Mutating a minibinder against a DUF4314 domain-containing protein

The target is a DUF4314 domain-containing protein: MRTPTRKERERIEQAYPIGSVVELVEMNDPHAPRVGTKGRVLGIDDIGSLLVAWENGSHLHVLWNIDRVKIVEK

The starting minibinder is: GKKFKSKKRLKKEEKALTIMAKFLRRNPPEYNKLRKLRKKIIDEGDKDAKKERKKLTEKMFEEFWKKNKKKIKLSKKESKENFIDFVKGI

The two are predicted to dock like this:
């Protein structure tokens, strides 16, 4: 993984605004929620990770350019 | 000079950064603490927060290295430098 540019970080913020609901598509991690789990975006850090409150109680972050989510509600 | 890195070296560093990110993601209390410290350092110039970040980062690096050194194709010294720089971006 590499750190996103400022423009890439801005695009992530626009695509996944705080309060939006995402659905997990892909996360290769033994602690990942199940694919299809929904979560609310709490924020984004400077390395492009989405901070998410998943409905299963997890707060695992979505790593930029590694994990995949899709917007289900803005 | 030291300015240019080979594509093989860059791939080793990118893989190491991925392992670092996955490690930090699994430790949410420490991740949130690092984010709070970073905010204090940037917004307030807090020297105590800077010292605390360094201390926490070095402790976290030793745990990271113990668990992941077999997967890392960089030296411990290089990995520590990369880890410290990575944490500053959180």
């Amino acid at each position: 993984m590499r750190t996103p540019t400022r423009k890439e970080r801005e695009r992530i913020e626009q695509a996944y605004p705080i309060g939006s609901v995402v659905e997990l598509v892909e996360m290769n991690d033994p602690h990942a929620p199940r694919v299809g789990t929904k979560g609310r975006v709490l924020g984004i850090d400077d390395i492009g990770s989405l901070l998410v409150a998943w409905e299963n109680g997890s707060h695992l972050h979505v790593l930029w350019n590694i994990d995949r989510v899709k917007i289900v509600e803005k | 000079g030291k300015k240019f890195k080979s594509k093989k070296r860059l791939k080793k560093e990118e893989k190491a950064l991925t392992i670092m990110a996955k490690f930090l993601r699994r430790n949410p209390p420490e991740y949130n603490k690092l984010r709070k410290l970073r905010k204090k350092i940037i917004d307030e110039g807090d020297k105590d927060a800077k010292k605390e970040r360094k201390k926490l980062t070095e402790k976290m690096f030793e745990e990271f290295w113990k668990k992941n050194k077999k997967k890392i194709k960089l030296s411990k010294k290089e990995s520590k430098e990369n880890f410290i720089d990575f944490v500053k971006g959180i």

All structures and outcomes here are predicted by a model, and none has been measured in the lab.

Mutant 1 is Arg25Asp + Phe86Leu. Arg25, on the binder's first helix, forms salt bridges with target Asp29 and Asp67 and lies against Met27, Leu60, His61 and Leu63. Phe86, on the fourth helix, rests on target Met1 and Ile47. The mutant ranks lower than its parent, the starting design, and the model cannot place it confidently. Putting an acid beside two aspartates is the likely problem, though the mutations are not tested separately.

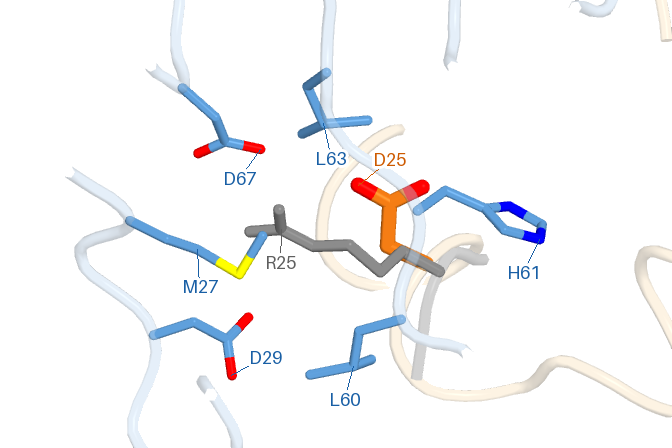
Arg25Asp overlaid on the parent's pose near target Asp29, His61 and Asp67, with the old side chain gray, the new one orange and target residues blue. Throughout, dashed lines are the polar contacts of just the one model drawn; the text goes by what most predictions agree on, which may be fewer bonds.

Mutant 2, Ala21Gly + Arg25Leu + Arg35Gln, changes that same arginine, an alanine that touches target Met1 and Leu63, and a second-helix arginine that leans on target Leu51. By the model, it is less likely to bind, and no reliable complex emerges. Leucine keeps some hydrocarbon bulk but cannot form salt bridges, while glycine tends to loosen a helix. Either could contribute, as could the shorter side chain at 35.

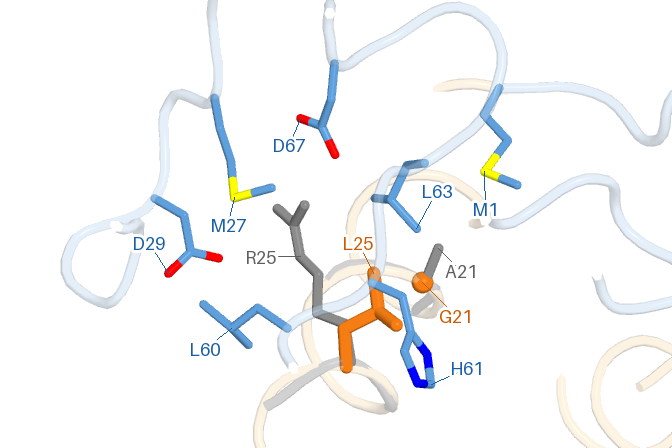
Arg25Leu and Ala21Gly on the parent's pose, with target Met1, Asp29, Leu63 and Asp67.

Mutant 3 combines Arg25Glu + Arg26Asp + Ile90Glu. Like its neighbor Arg25, Arg26 pairs with target Asp29, and it also touches His31. The binder's terminal Ile90 just grazes target Asp45 and Ile47. This mutant is inferior by the score, with no dependable binding position. All three new side chains are acidic and replace residues near target aspartates, so repulsion is a reasonable explanation.

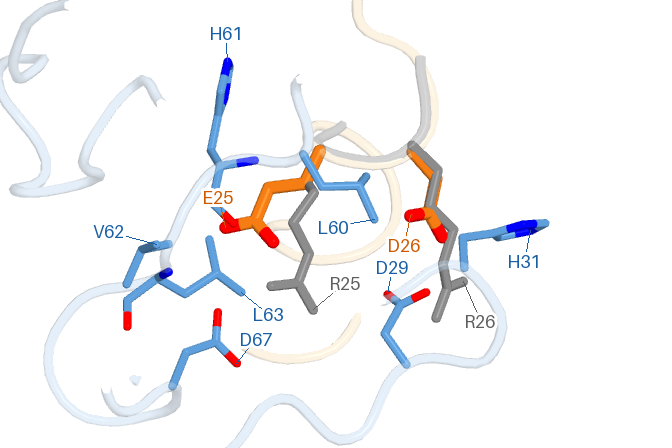
Arg25Glu and Arg26Asp superposed on the parent's pose, beside target Asp29, His31 and Asp67.

Mutant 4 carries Arg26Lys + Tyr31Gln + Ile90Asn. Besides the Asp29 partner and the terminal residue, it alters Tyr31, a second-helix residue that hydrogen bonds to target Asp45 and packs against His61. A weaker binder is expected, and its placement is uncertain. Lysine preserves the charge at 26, so suspicion falls more on the missing tyrosine, whose ring and reach glutamine cannot match.

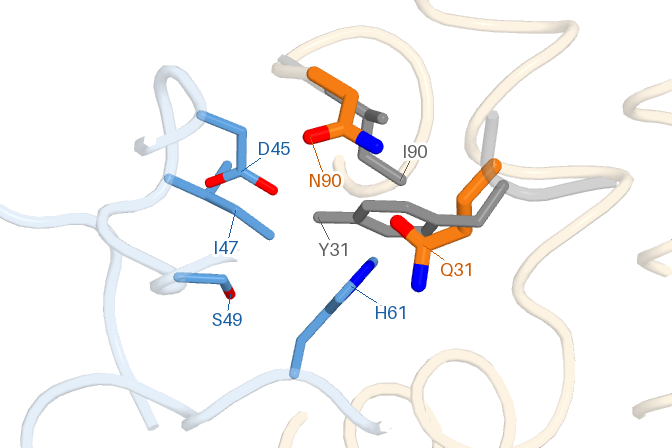
Tyr31Gln and Ile90Asn on the parent's pose, near target Asp45, Ile47 and His61.

Mutant 5 is Arg26Glu + Arg35Lys + Gly89Ala. The two arginines contact target Asp29 and Leu51, respectively, while Gly89, at the end of the fourth helix, only brushes target Asp46 and Ile47. It ranks below the parent, and the model settles on no convincing arrangement. Glutamate facing Asp29 is the most obvious liability, although the two milder changes cannot be cleared.

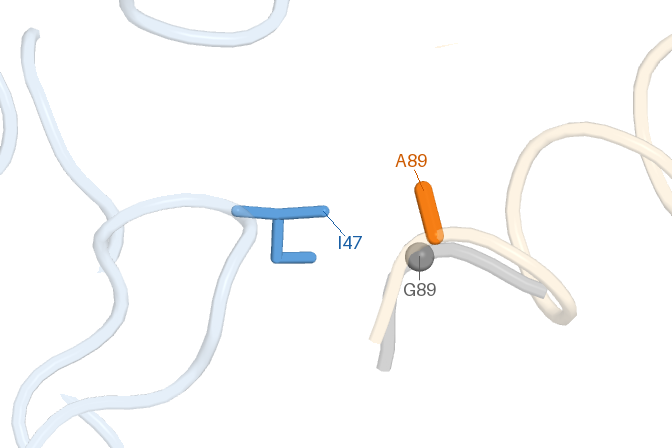
Gly89Ala overlaid on the parent's pose next to target Ile47.

Mutant 6, Arg25Leu + Tyr31His, replaces both binder residues that lie against target His61. The model finds it less likely to bind and offers no trustworthy pose. Leucine forfeits the salt bridges to target Asp29 and Asp67, and histidine, though aromatic, is probably too short to reproduce tyrosine's hydrogen bond to Asp45.

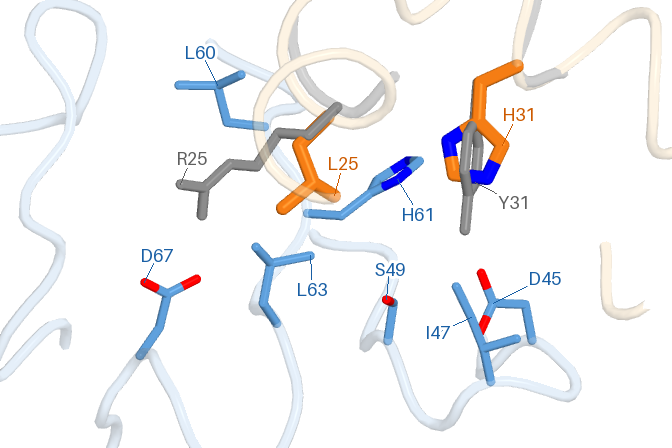
Arg25Leu and Tyr31His on the parent's pose, with target Asp45, His61, Leu63 and Asp67.

Mutant 7 brings together Leu17Glu + Arg26Tyr + Arg35Tyr. Leu17, on the first helix, lightly touches target Met1, while Arg26 meets Asp29 and His31, and Arg35 meets Leu51. By the score it is inferior, and its docking is unreliable. The mutations remove two positive charges and add a negative one, which may suit this aspartate-rich site poorly, but no single change can be blamed.

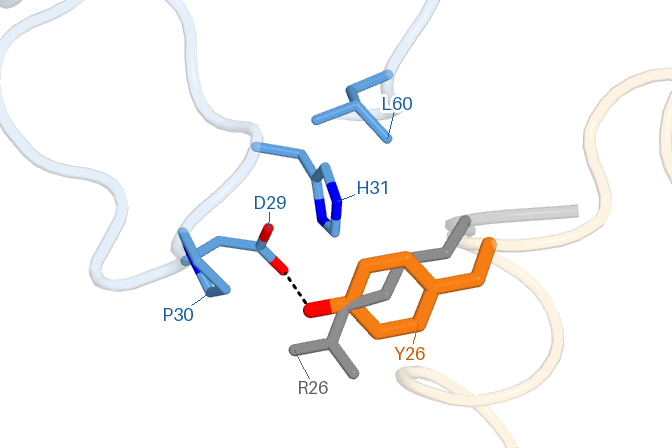
Arg26Tyr beside target Asp29, Pro30, His31 and Leu60.

Mutant 8 is Pro29Glu + Gly89Leu. Binder Pro29, in the second helix, has no lasting contact with the target, and Gly89 skims target Asp46 and Ile47. This mutant ranks higher and becomes the parent. Leu89 packs against both residues and forms a backbone-to-backbone hydrogen bond with Asp46, while Glu29 stays out of contact. Firmer packing on this target loop is the likely gain, though Glu29 could help indirectly.

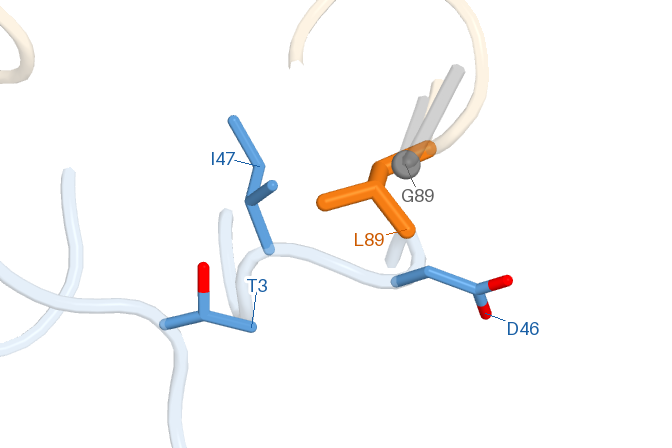
Gly89Leu with target Thr3, Asp46 and Ile47.

Mutant 9 makes the changes Lys22Ser + Tyr31Asn + Ile90His. In the new parent, Lys22 on the first helix lies against target Leu63, Tyr31 still engages Asp45 and His61, and Ile90 rests on Ile47. The result is expected to be a much weaker binder, with no credible pose. Each mutation trades a nonpolar contact surface for something shorter or more polar, and asparagine probably falls short of Asp45.

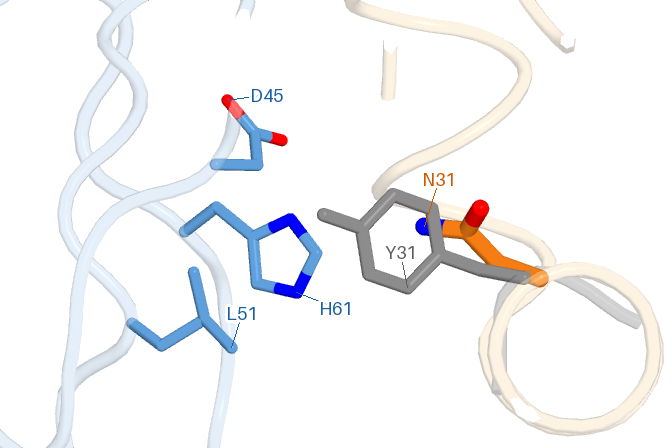
Tyr31Asn superposed on the parent's pose, near target Asp45, Leu51 and His61.

Mutant 10 is Ala21Val + Arg25Leu + Tyr31Thr. Ala21 touches target Leu63, and Tyr31 bonds to Asp45. Arg25, on top of its salt bridges and packing, now hydrogen bonds to the backbone of target His61. The mutant ranks far lower and cannot be positioned with confidence. Neither leucine nor threonine is likely to rebuild those polar links, and branched valine may fit poorly in alanine's place.

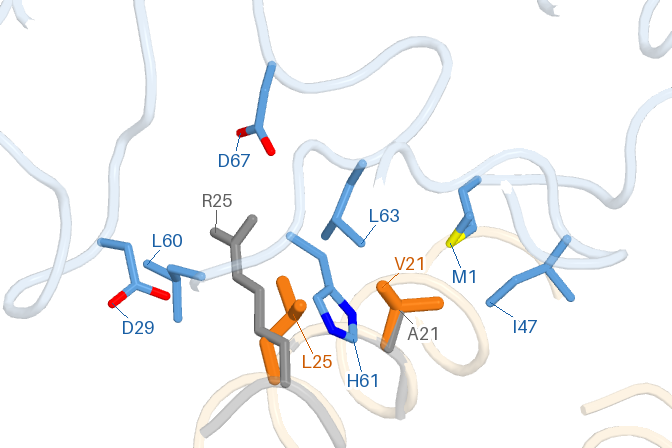
Arg25Leu and Ala21Val on the parent's pose, among target Asp29, His61, Leu63 and Asp67.

Mutant 11, Ala21Val + Arg35Leu + Phe86Tyr, changes residues that sit against target Leu63, Leu51 and Ile47, respectively. It is far less likely to bind, by the model, which finds no clear way to dock it. Keeping Arg25 and Tyr31 is evidently not enough. Valine may crowd Leu63, leucine removes a positive charge, and tyrosine brings a hydroxyl to a nonpolar contact, but their shares are unknown.

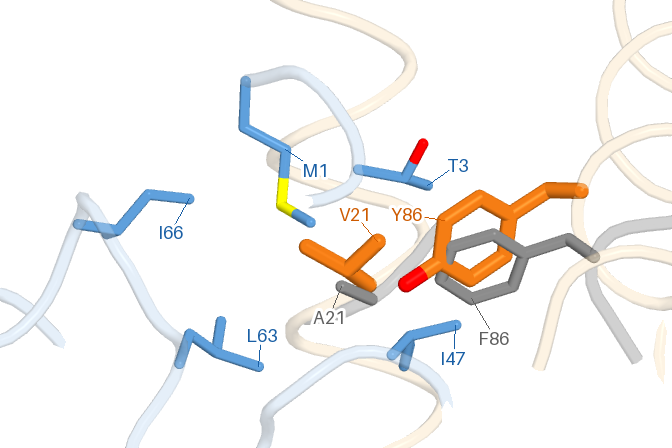
Ala21Val and Phe86Tyr with target Met1, Ile47, Leu63 and Ile66.

Mutant 12 is Ala16Leu + Glu58Lys + Leu89Lys. The first two positions make no steady target contact, whereas Leu89 packs on target Asp46 and Ile47 and holds the backbone hydrogen bond. The mutant ranks about level with the parent, which is retained. Lys89 lies against target Thr3 and Ile47, but the backbone bond is gone, as is the salt bridge from binder Arg26 to Asp29. Lysine's long hydrocarbon stem may stand in for leucine, and neither lost bond appears indispensable.

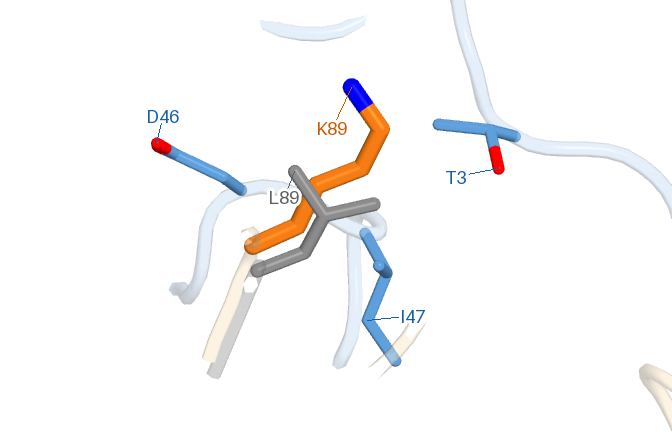
Leu89Lys beside target Thr3, Asp46 and Ile47.

Mutant 13 combines Leu17Met + Arg38Lys + Phe86Leu. Leu17 grazes target Met1, Arg38 on the second helix forms a salt bridge with Asp46, and Phe86 contacts Ile47. Superior by the score, this mutant takes over as parent. Met17 reaches target Met1, Arg2 and Ile47, Lys38 keeps the salt bridge and Leu86 keeps the Ile47 contact, although binder Thr18 slips off target Ile66. Methionine's added packing may help, but it is not isolated. The tolerance of Leu86 also points to Arg25Asp as the trouble in mutant 1.

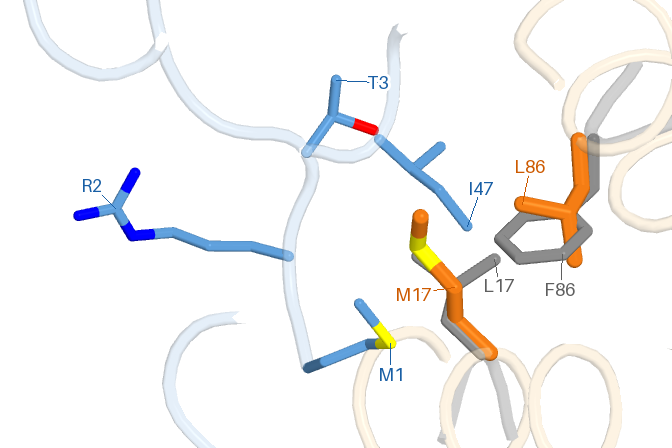
Leu17Met and Phe86Leu with target Met1, Arg2, Thr3 and Ile47.

Mutant 14, Asn32Pro + Lys50Glu + Ile72Val, alters the second helix, the third helix and a loop, all at positions without steady target contacts. It is expected to bind more weakly than the parent. The new residues make no contacts either, yet the interface shifts: binder Met17 loses target Ile47 and Tyr31 loses Leu51, while Thr18 gains Ile66 and Arg35 gains Leu51. A proline right after Tyr31 may distort the helix that presents it.

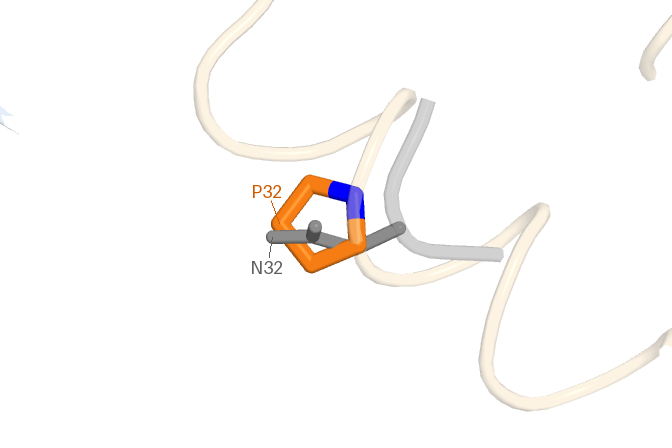
Asn32Pro, with no target residue near enough to be drawn.

Mutant 15 is Lys15Glu + Met17Ile + Lys36Asp. Neither lysine holds a contact with the target, while Met17 packs on target Met1, Arg2 and Ile47. The model rates it more likely to bind, and all three mutations are carried forward. Ile17 only skims Met1, and the two acids stay clear of the target. Binder Thr18 regains target Ile66, Leu89 exchanges Ile47 for Thr3, and Lys38 loses its salt bridge to Asp46. These contacts do not explain the gain. Reducing repulsion within the lysine-rich binder is one possibility.

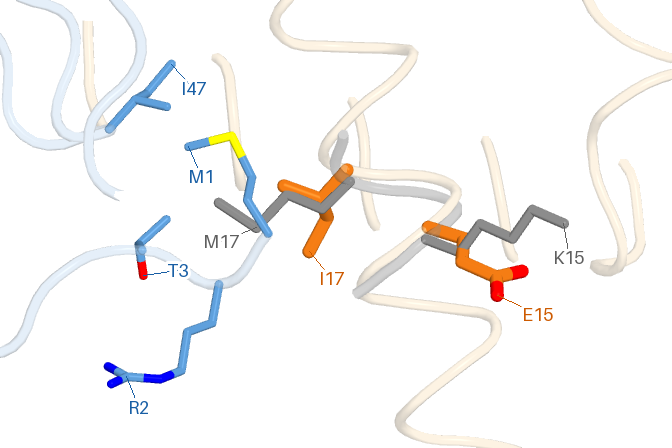
Met17Ile and Lys15Glu near target Met1, Arg2, Thr3 and Ile47.

Mutant 16 carries Arg26Tyr + Lys73Ser + Ser79Thr. Arg26 forms a salt bridge with target Asp29 and touches His31, and the other two positions lie outside the interface. It ranks above the parent and replaces it. Tyr26 hydrogen bonds to Asp29 and lays its ring against Asp29, His31 and Leu60. Binder Ile90 picks up target Asp45, while Arg25 gives up its packing on Met27 and Asp29. The ring plausibly covers this loop better while keeping a polar link. Mutant 7 also had Tyr26, so its setback may have come from the accompanying mutations or the different parent.

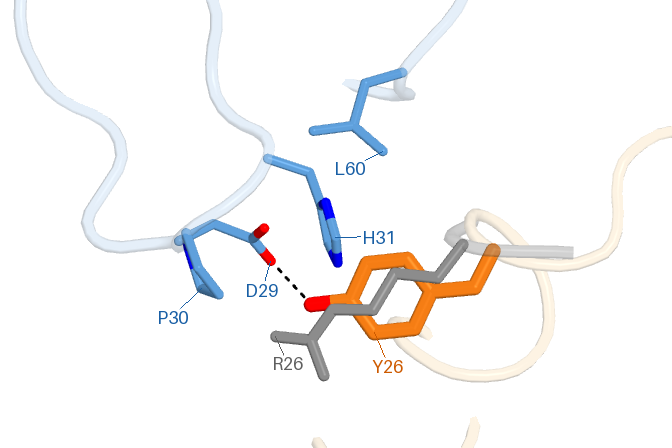
Arg26Tyr alongside target Asp29, Pro30, His31 and Leu60.

Mutant 17 is Lys22Asn + Arg35Asn, which replaces the long side chains lying on target Leu63 and Leu51. It is far inferior by the score. Asn22 makes only glancing contact with target Asp29 and Leu63, and Asn35 has no steady contact at all. Binder Tyr31 also loses Leu51, and Ile90 loses Asp45. The lysine and arginine probably supply both hydrocarbon stems to cover the leucines and positive charge near an acidic surface, and asparagine offers neither.

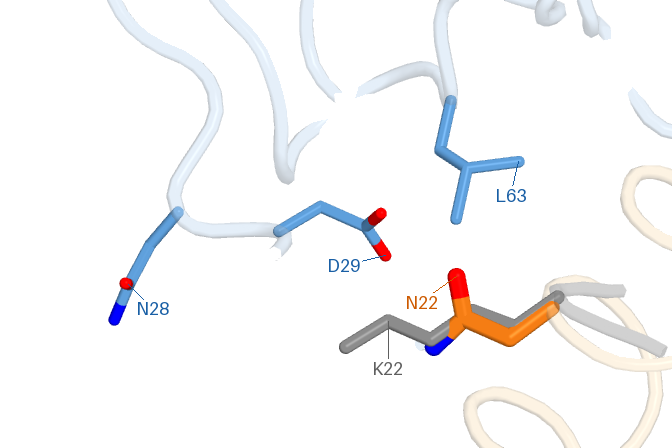
Lys22Asn near target Asn28, Asp29 and Leu63.

The best design overall is mutant 16, which ranks far above the start and has a confidently predicted interface. It carries Lys15Glu + Leu17Ile + Arg26Tyr + Pro29Glu + Lys36Asp + Arg38Lys + Lys73Ser + Ser79Thr + Phe86Leu + Gly89Leu.

Its sequence is: GKKFKSKKRLKKEEEAITIMAKFLRYNPEEYNKLRDLKKKIIDEGDKDAKKERKKLTEKMFEEFWKKNKKKISLSKKETKENFIDLVKLI

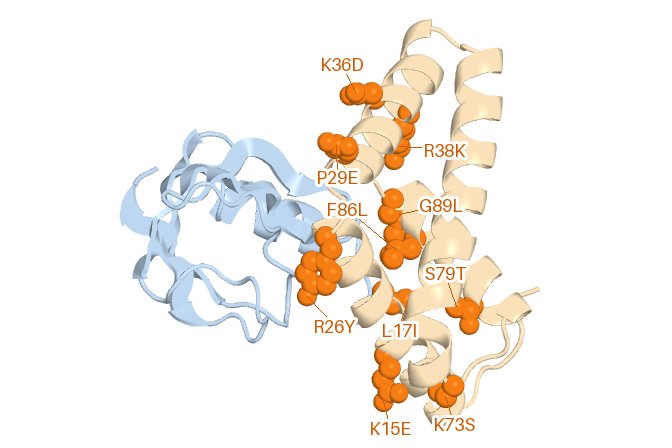
The whole final complex, with the target pale blue, the binder pale orange and side chains that differ from the start as orange spheres.

For this target, the predictions favor an arginine at binder position 25, bridging target Asp29 and Asp67 and bonding to the backbone of His61, and a tyrosine at 31, reaching Asp45 while packing on Leu51 and His61. Position 26 suits a tyrosine that bonds to Asp29 and covers His31 and Leu60. Long, positively charged side chains are favored at 22 and 35, over target Leu63 and Leu51, along with a small alanine at 21. Every mutant that replaces Ala21, Lys22, Arg25, Tyr31 or Arg35 ranks lower, though always with other mutations present.

At the edges, binder Glu14 and Thr18 hydrogen bond to the backbone of target Met1, and Leu86, Leu89 and Ile90 gather around target Ile47. The model favors nonpolar bulk in that cluster, with lysine tolerated at 89. It disfavors designs with acids facing the target's aspartates, short polar replacements for the long side chains that cover its leucines, or a proline just after binder Tyr31. Added acids appear acceptable at binder positions 15, 29 and 36, where they stay away from the target.